# Designing a minibinder for a Paraburkholderia LTXXQ motif protein

The target is an LTXXQ motif family protein from Paraburkholderia.

Target sequence: MKSVLALTVLALATNVGAQTPAASPASAASPNVASGTVGAKPAARDSHVEARISELHSELKITADQETQWAKVADSMRDNARTMHDLFEARHSGMASETAVENLKSWGDIAQAHADGNKTLLAAFQPLYDSMPDAQKKIADQVFRRPETHRPAHKPSKKK

Starting binder: SLADMAATFLYLVPANQDELQVLADLAVEKGVKEDFLKTVKEYIEYAEKTGNYSYKRRLEALYEIVKNS

In silico complex, binder last:
Amino acid sequence: MKSVLALTVLALATNVGAQTPAASPASAASPNVASGTVGAKPAARDSHVEARISELHSELKITADQETQWAKVADSMRDNARTMHDLFEARHSGMASETAVENLKSWGDIAQAHADGNKTLLAAFQPLYDSMPDAQKKIADQVFRRPETHRPAHKPSKKK
Amino acid sequence: SLADMAATFLYLVPANQDELQVLADLAVEKGVKEDFLKTVKEYIEYAEKTGNYSYKRRLEALYEIVKNS
């Protein structure tokens, strides 16, 4: 399905700059429920989420007094990862048999969950951020600006 | 395929690292890592040819996470 959603998701993508949809040769890829579905353990998936939580904890310099609020941020990250995993898996499993309406609904649900996840993370992060001293806020501002500047390129410098 | 779905998602939204990891974990869980990598590489090449460098960088990030999974 090369026709992507014309929803607010595209409006969010405008922050990415100029782009052309990939002319995917296979928009109706068969769902593959091969017998090899038992490979990855839930513990491995959980450890990747925990590693990212721990990394962000360190980068933000979370203090002992902030740990209760941090726990709510971490829970939001865990919930978001689970929600996206379940939606991606459900879409993948149903792709071969979906009607046009189901296809639109599936992408709508995925885009909605992405946006809601960001809002949920913000709701948890806001009180933590408000409690931060100015120096810590400056660190947090830089950390959240870095996704594009973390790319390996020869990069000139981080944005401020 | 799962890779086609992932590439579409990365086109639609500015996926964060957590979401890229979720996609990579799913590729491993479904036992399709090699096919996933091959297909994502085709999308990377297309993104480069069309000058969509932001999309290309997201696809490259996904590729690396899956490769190292």

All structures and binding outcomes here are computed predictions, with no measured affinities behind them.

## Design 1: F9→N, E29→F

The starting binder is our first parent, the best design so far. With F9→N and E29→F, predicted binding is greatly reduced, and no reliable pose emerges. Binder F9, on helix 1, lies among target M84, F88, W107 and I110, a hydrophobic patch ill suited to asparagine. On helix 2, E29 makes a salt bridge to target R45 and a hydrogen bond to H85, neither available to phenylalanine. Either loss could be responsible.

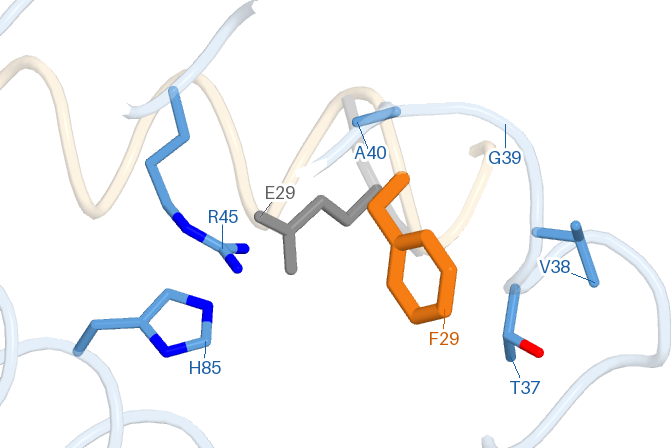
E29→F overlaid on the parent's pose, with the old side chain gray, the new one orange and target residues, including R45 and H85, blue. These views use one predicted model apiece and draw its polar contacts as dashes; the text counts only contacts that most of the models share.

## Design 2: D4→A, V22→K, D25→N, N52→E

This set is far inferior by the score and gives no dependable pose. Binder V22 sits against target A81, M84, H85 and F88, where lysine would probably bury a charge. D25→N also removes an acid beside target R45 and H48. Binder D4 and N52 have no lasting contacts, making them less likely causes.

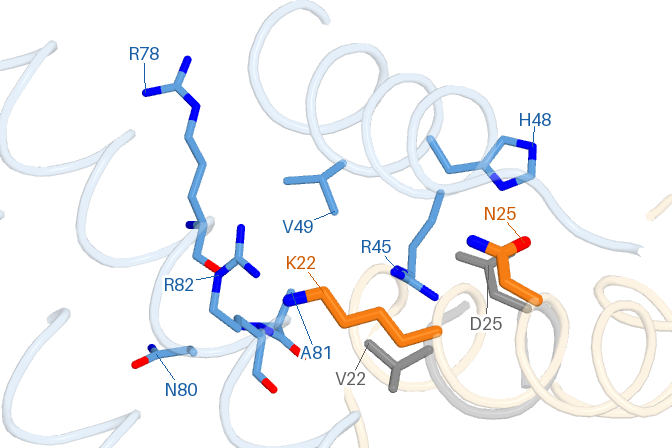
V22→K and D25→N overlaid on the parent's pose, near target R45, H48 and A81.

## Design 3: L12→M

Predicted binding is improved by L12→M, and this design becomes the parent. Both side chains rest against target W107 from helix 1, though the pose shifts. The longer, more flexible methionine may fit the indole ring better.

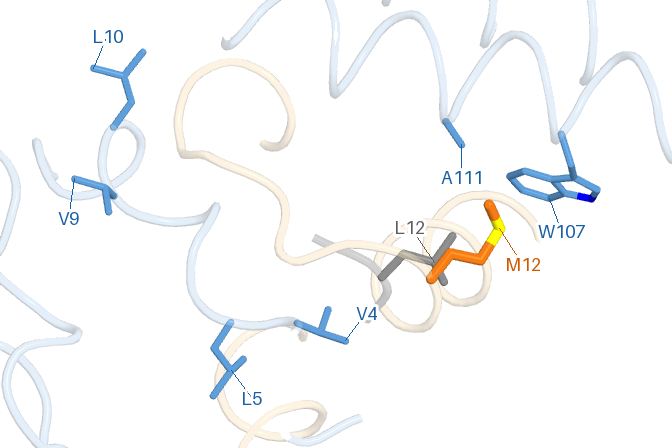
L12→M beside target W107 and A111.

## Design 4: L2→I, M12→V

These replacements are predicted to destabilize the complex. Binder position 2 keeps its contact with target H92, whereas position 12 loses target W107. Valine is probably too short, although the two replacements are not tested separately.

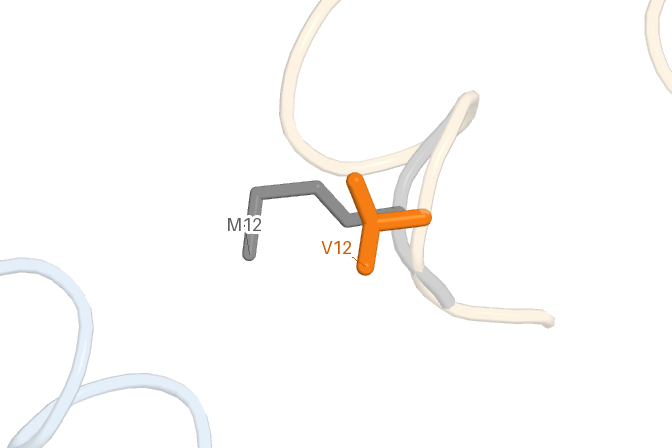
M12→V with the parent overlaid on the new pose and no target residue close enough to draw.

## Design 5: D25→L

D25→L alone sharply reduces predicted binding. The binder's aspartate lies against target R45 and hydrogen-bonds to H48. Leucine touches both, plus target H85, but cannot make that bond, and binder Q21 also loses its bond to H48. This polar site seems to value an acid above extra packing.

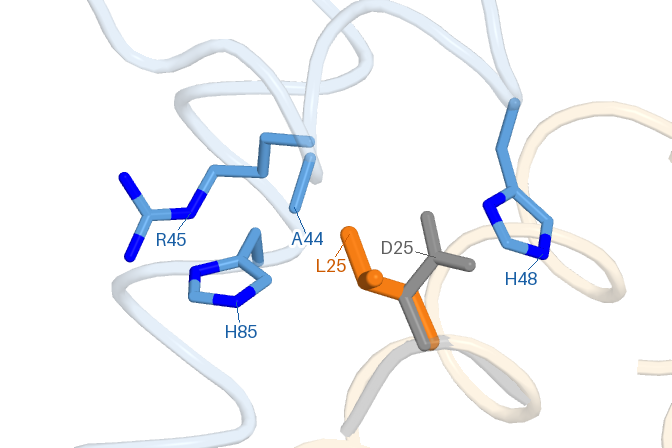
D25→L near target R45, H48 and H85, with the parent overlaid on the new pose.

## Design 6: D18→E, E29→Q

The pair is far inferior by the score. Binder E18 retains the salt bridge to target R52 and reaches M77, but Q29 gives up the links to target R45 and H85. Binder V22 and K30 also lose packing against target M84 and E89, respectively. Neutralizing position 29 is a plausible cause, though the longer acid at 18 might also displace helix 2.

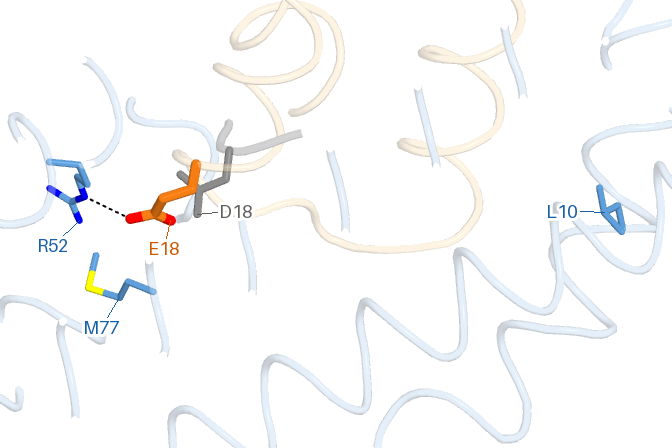
D18→E with target L10, R52 and M77.

## Design 7: L20→I, Y55→W

Together, L20→I in helix 2 and Y55→W in helix 4 are superior by the score, and both are carried forward. Neither position touches the target steadily before or after, and binder L26 loses contact with target H85 as the pose shifts. The contacts do not explain this gain.

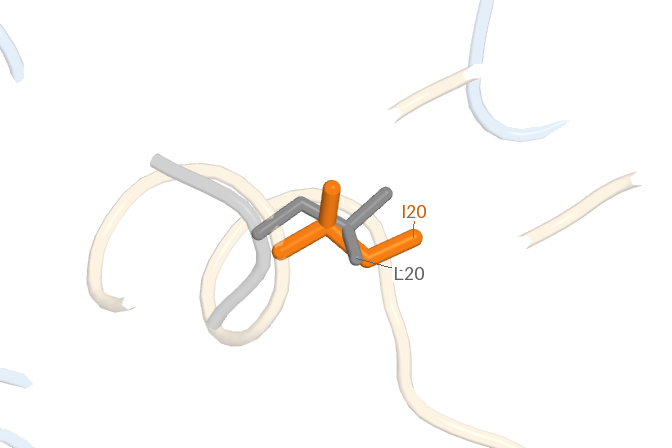
L20→I with the parent overlaid on the new pose and no target residue within drawing range.

## Design 8: E42→G, S69→T

Predicted binding is essentially unchanged, so the parent stays. Binder E42, in helix 3, only grazes target M1, and glycine drops that contact. Neither serine nor threonine at the binder's C terminus engages the target, so little seems to be at stake.

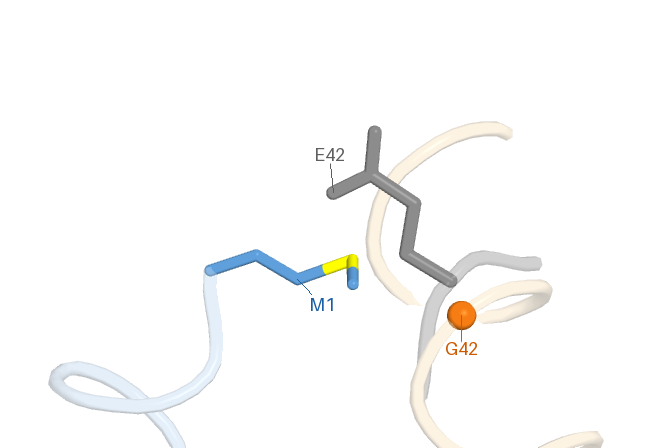
E42→G near target M1.

## Design 9: S1→H, M12→I, Y43→F, E64→W

This design is about level with the parent by the score and is not kept. Binder I12 holds on to target W107, as valine did not, and adds A11. Binder H1 remains peripheral, F43 trades target M1 for V4, and W64 reaches target P152 and K155. The added contacts bring no net benefit.

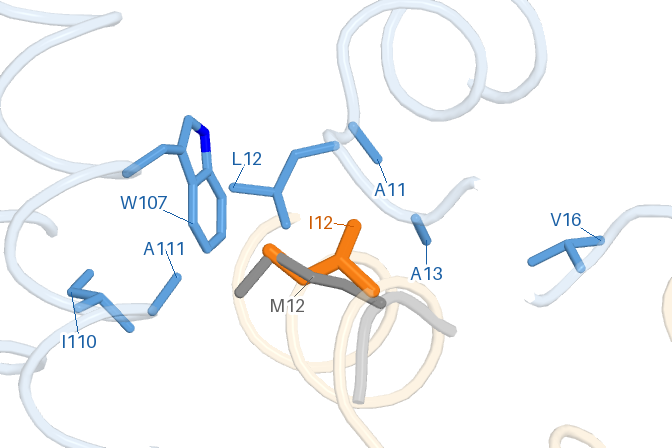
M12→I among target A11, W107, I110 and A111.

## Design 10: M5→W, A15→S, E19→F, Q21→H

These four are predicted to destabilize the complex severely. Binder M5 spans target F88, R91, H92, M95 and W107; tryptophan gains I110 but loses H92 and M95. Binder F19 and H21 add packing while forfeiting hydrogen bonds to target H114 and H48, and S15 stays marginal. Binder E29 also loses its salt bridge to target R45. Added bulk apparently fails to repay the lost polar pairings.

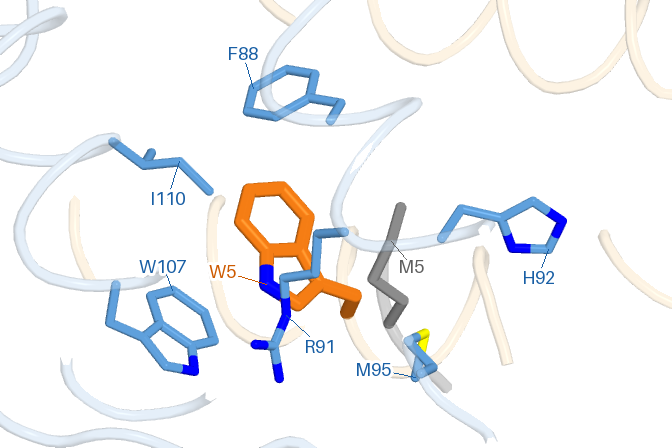
M5→W with target F88, R91, H92, M95, W107 and I110.

## Design 11: Y11→K, M12→N, V13→M, L26→F

Here predicted binding is greatly reduced. Binder N12 loses target W107, M13 moves from target H114 to A111, and position 11 stays out of contact. Binder F26 adds target H85 and H92 to F88 and E89, but neighbouring K30 stops packing against E89. A small polar residue at 12 is a likely contributor, though not an isolated one.

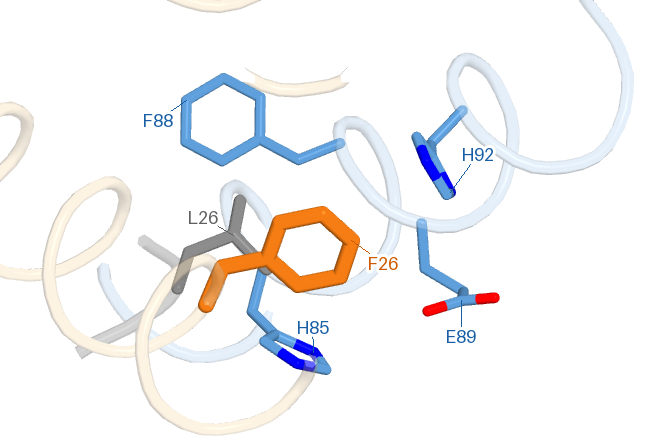
L26→F against target H85, F88, E89 and H92.

## Design 12: M5→Q, L23→M, E42→R, A61→R

The result is inferior by the score. Binder Q5 keeps target R91 and M95 but loses the rings of F88, H92 and W107. Binder M23 still meets target F88, and the new arginines make little or no contact. Binder F9 and V22 also lose target W107 and F88, respectively, suggesting a loosened hydrophobic centre.

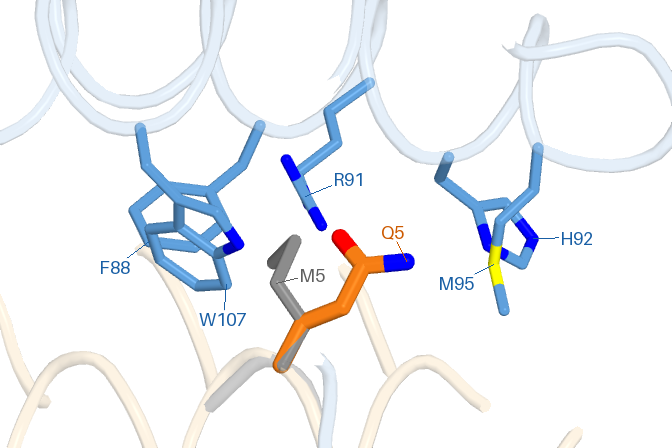
M5→Q near target F88, R91, H92, M95 and W107, with the parent overlaid on the new pose.

## Design 13: A15→H, L23→Y

Predicted binding is strongly reduced, leaving no trustworthy pose. In the parent, loop residue A15 brushes target H114 and E148, while L23 leans on target F88. Both replacements add a ring, so crowding at either site is possible.

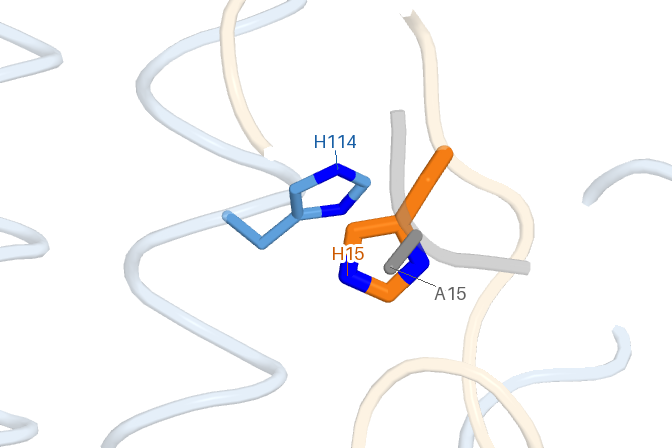
A15→H near target H114.

## Design 14: Y11→K, Q17→R, E42→G, S69→T

This combination is predicted to stabilize the complex and becomes the parent. Binder K11 and T69 lightly touch target L7 and H48, respectively, and G42 makes no contact. Binder R17 lies against target R52 as glutamine did, despite their like charges. Binder L26 regains target H85, while Q21 loses its hydrogen bond to target H48. E42→G and S69→T were neutral in design 8, which points toward position 11 or 17, but the contacts offer no clear mechanism.

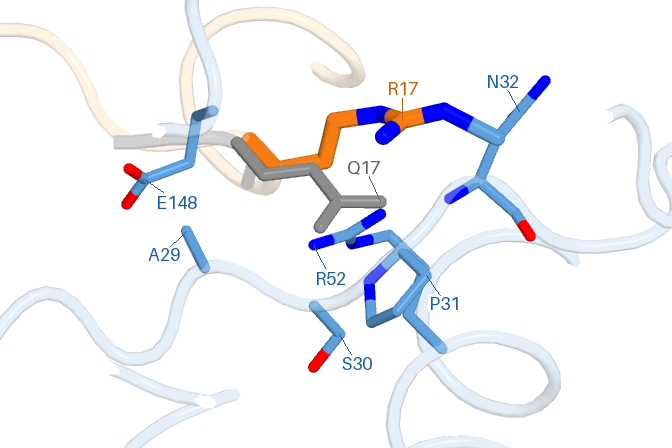
Q17→R near target R52 and E148.

## Design 15: L26→D, K30→R, S54→Q, R57→Q

By the score, this set is far inferior. Binder D26 gains a salt bridge to target R45 and a hydrogen bond to H85, but surrenders leucine's packing against H85, F88 and E89. Binder E29 meanwhile loses its own bond to H85. Binder R30 still pairs with target E89, Q57 only skims target T149, and position 54 remains free. The new acid may compete with E29 while uncovering hydrophobic surface.

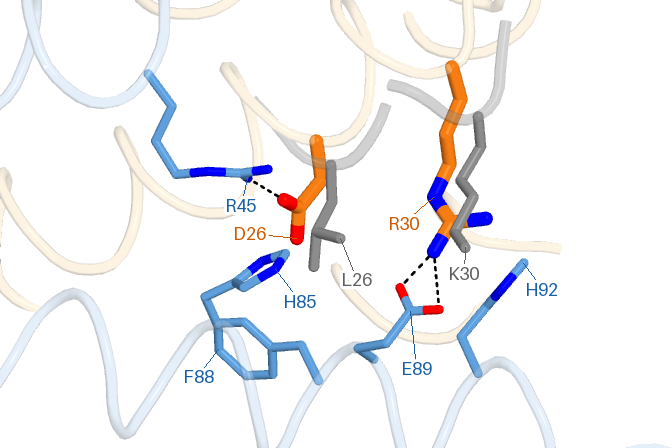
L26→D and K30→R with target R45, H85, F88, E89 and H92.

## Design 16: N16→Y, N52→S

These two loop replacements greatly reduce predicted binding. Where binder N16 only grazes target N118 and E148, tyrosine hydrogen-bonds to N118 and packs against P147. Binder position 52 stays clear of the target. These apparent gains leave the decline unexplained.

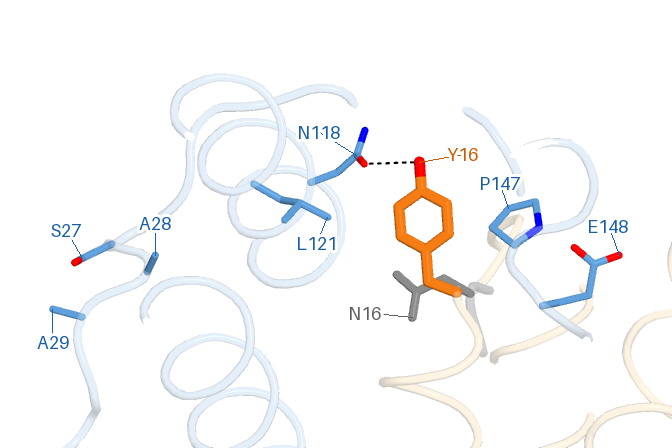
N16→Y near target N118, P147 and E148.

## Design 17: Q21→Y, R57→K

The pair is predicted to destabilize the complex substantially. Binder Y21 keeps target H48 and adds R52, while K57 touches target T149 as arginine did. No lost contact accounts for this, although a ring at 21 may fit poorly, as it may have in design 10.

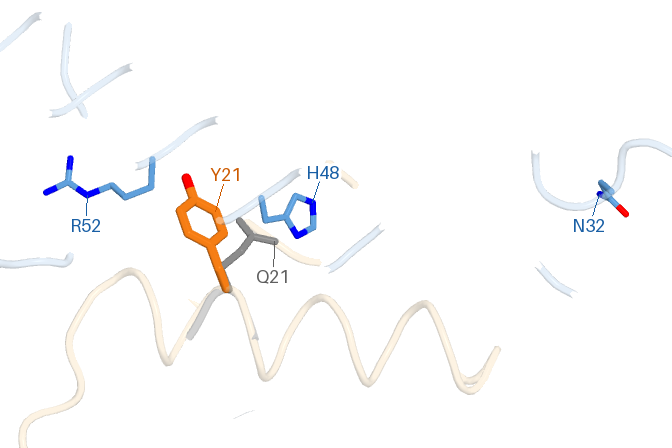
Q21→Y with target N32, H48 and R52.

## Design 18: S1→Y

S1→Y alone is far inferior by the score. Either residue merely brushes target H92 and M95, but in the shifted pose binder M5 loses both of those partners and L26 loses target H85. A bulky N terminus seems to disturb the packing nearby.

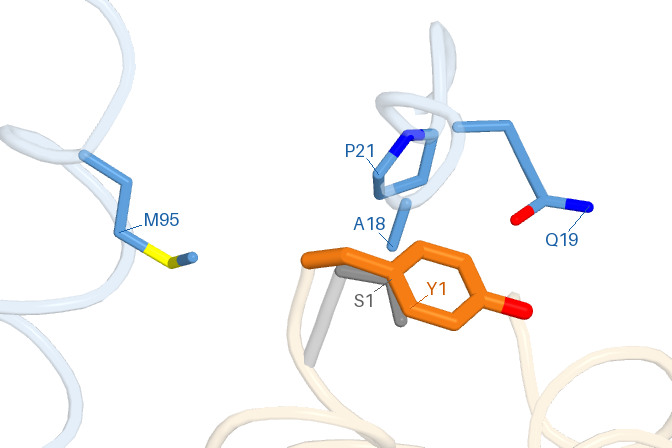
S1→Y near target Q19, P21 and M95, with the parent overlaid on the new pose.

## What the predictions favor

Design 14 is the best overall, far superior to the start by the score and with a confidently predicted interface. It carries Y11→K, L12→M, Q17→R, L20→I, E42→G, Y55→W and S69→T.

Final binder: SLADMAATFLKMVPANRDEIQVLADLAVEKGVKEDFLKTVKGYIEYAEKTGNYSWKRRLEALYEIVKNT

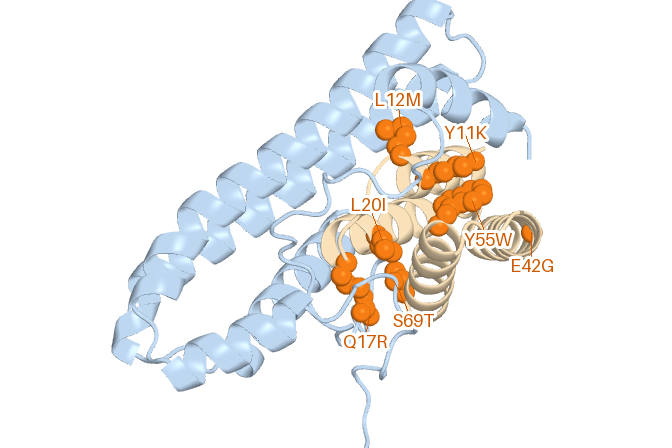
The final complex, with the target pale blue, the binder pale orange and side chains that differ from the start as orange spheres.

The predictions favor a hydrophobic face across binder helices 1 and 2, with M5, F9, M12, V22, L23 and L26 covering the target surface around M84, F88 and W107. Position 12 wants a nonpolar side chain that reaches W107: methionine outperforms leucine, and isoleucine appears tolerated. Support for the other positions comes from contacts and combined replacements, so it is less direct.

Around that face, the favored binder places acids at D18 for target R52, E19 for H114, D25 for H48, and E29 for R45 and H85, with a base at K30 for target E89. Of these, only D25 is tested alone.

The predictions argue against polar or charged residues in the hydrophobic face, against trading the acids for extra packing, and against tyrosine at binder position 1. Rings at 16, 21 and 23 are also suspect. A replacement that adds contacts is not necessarily an improvement, especially if it costs an existing one.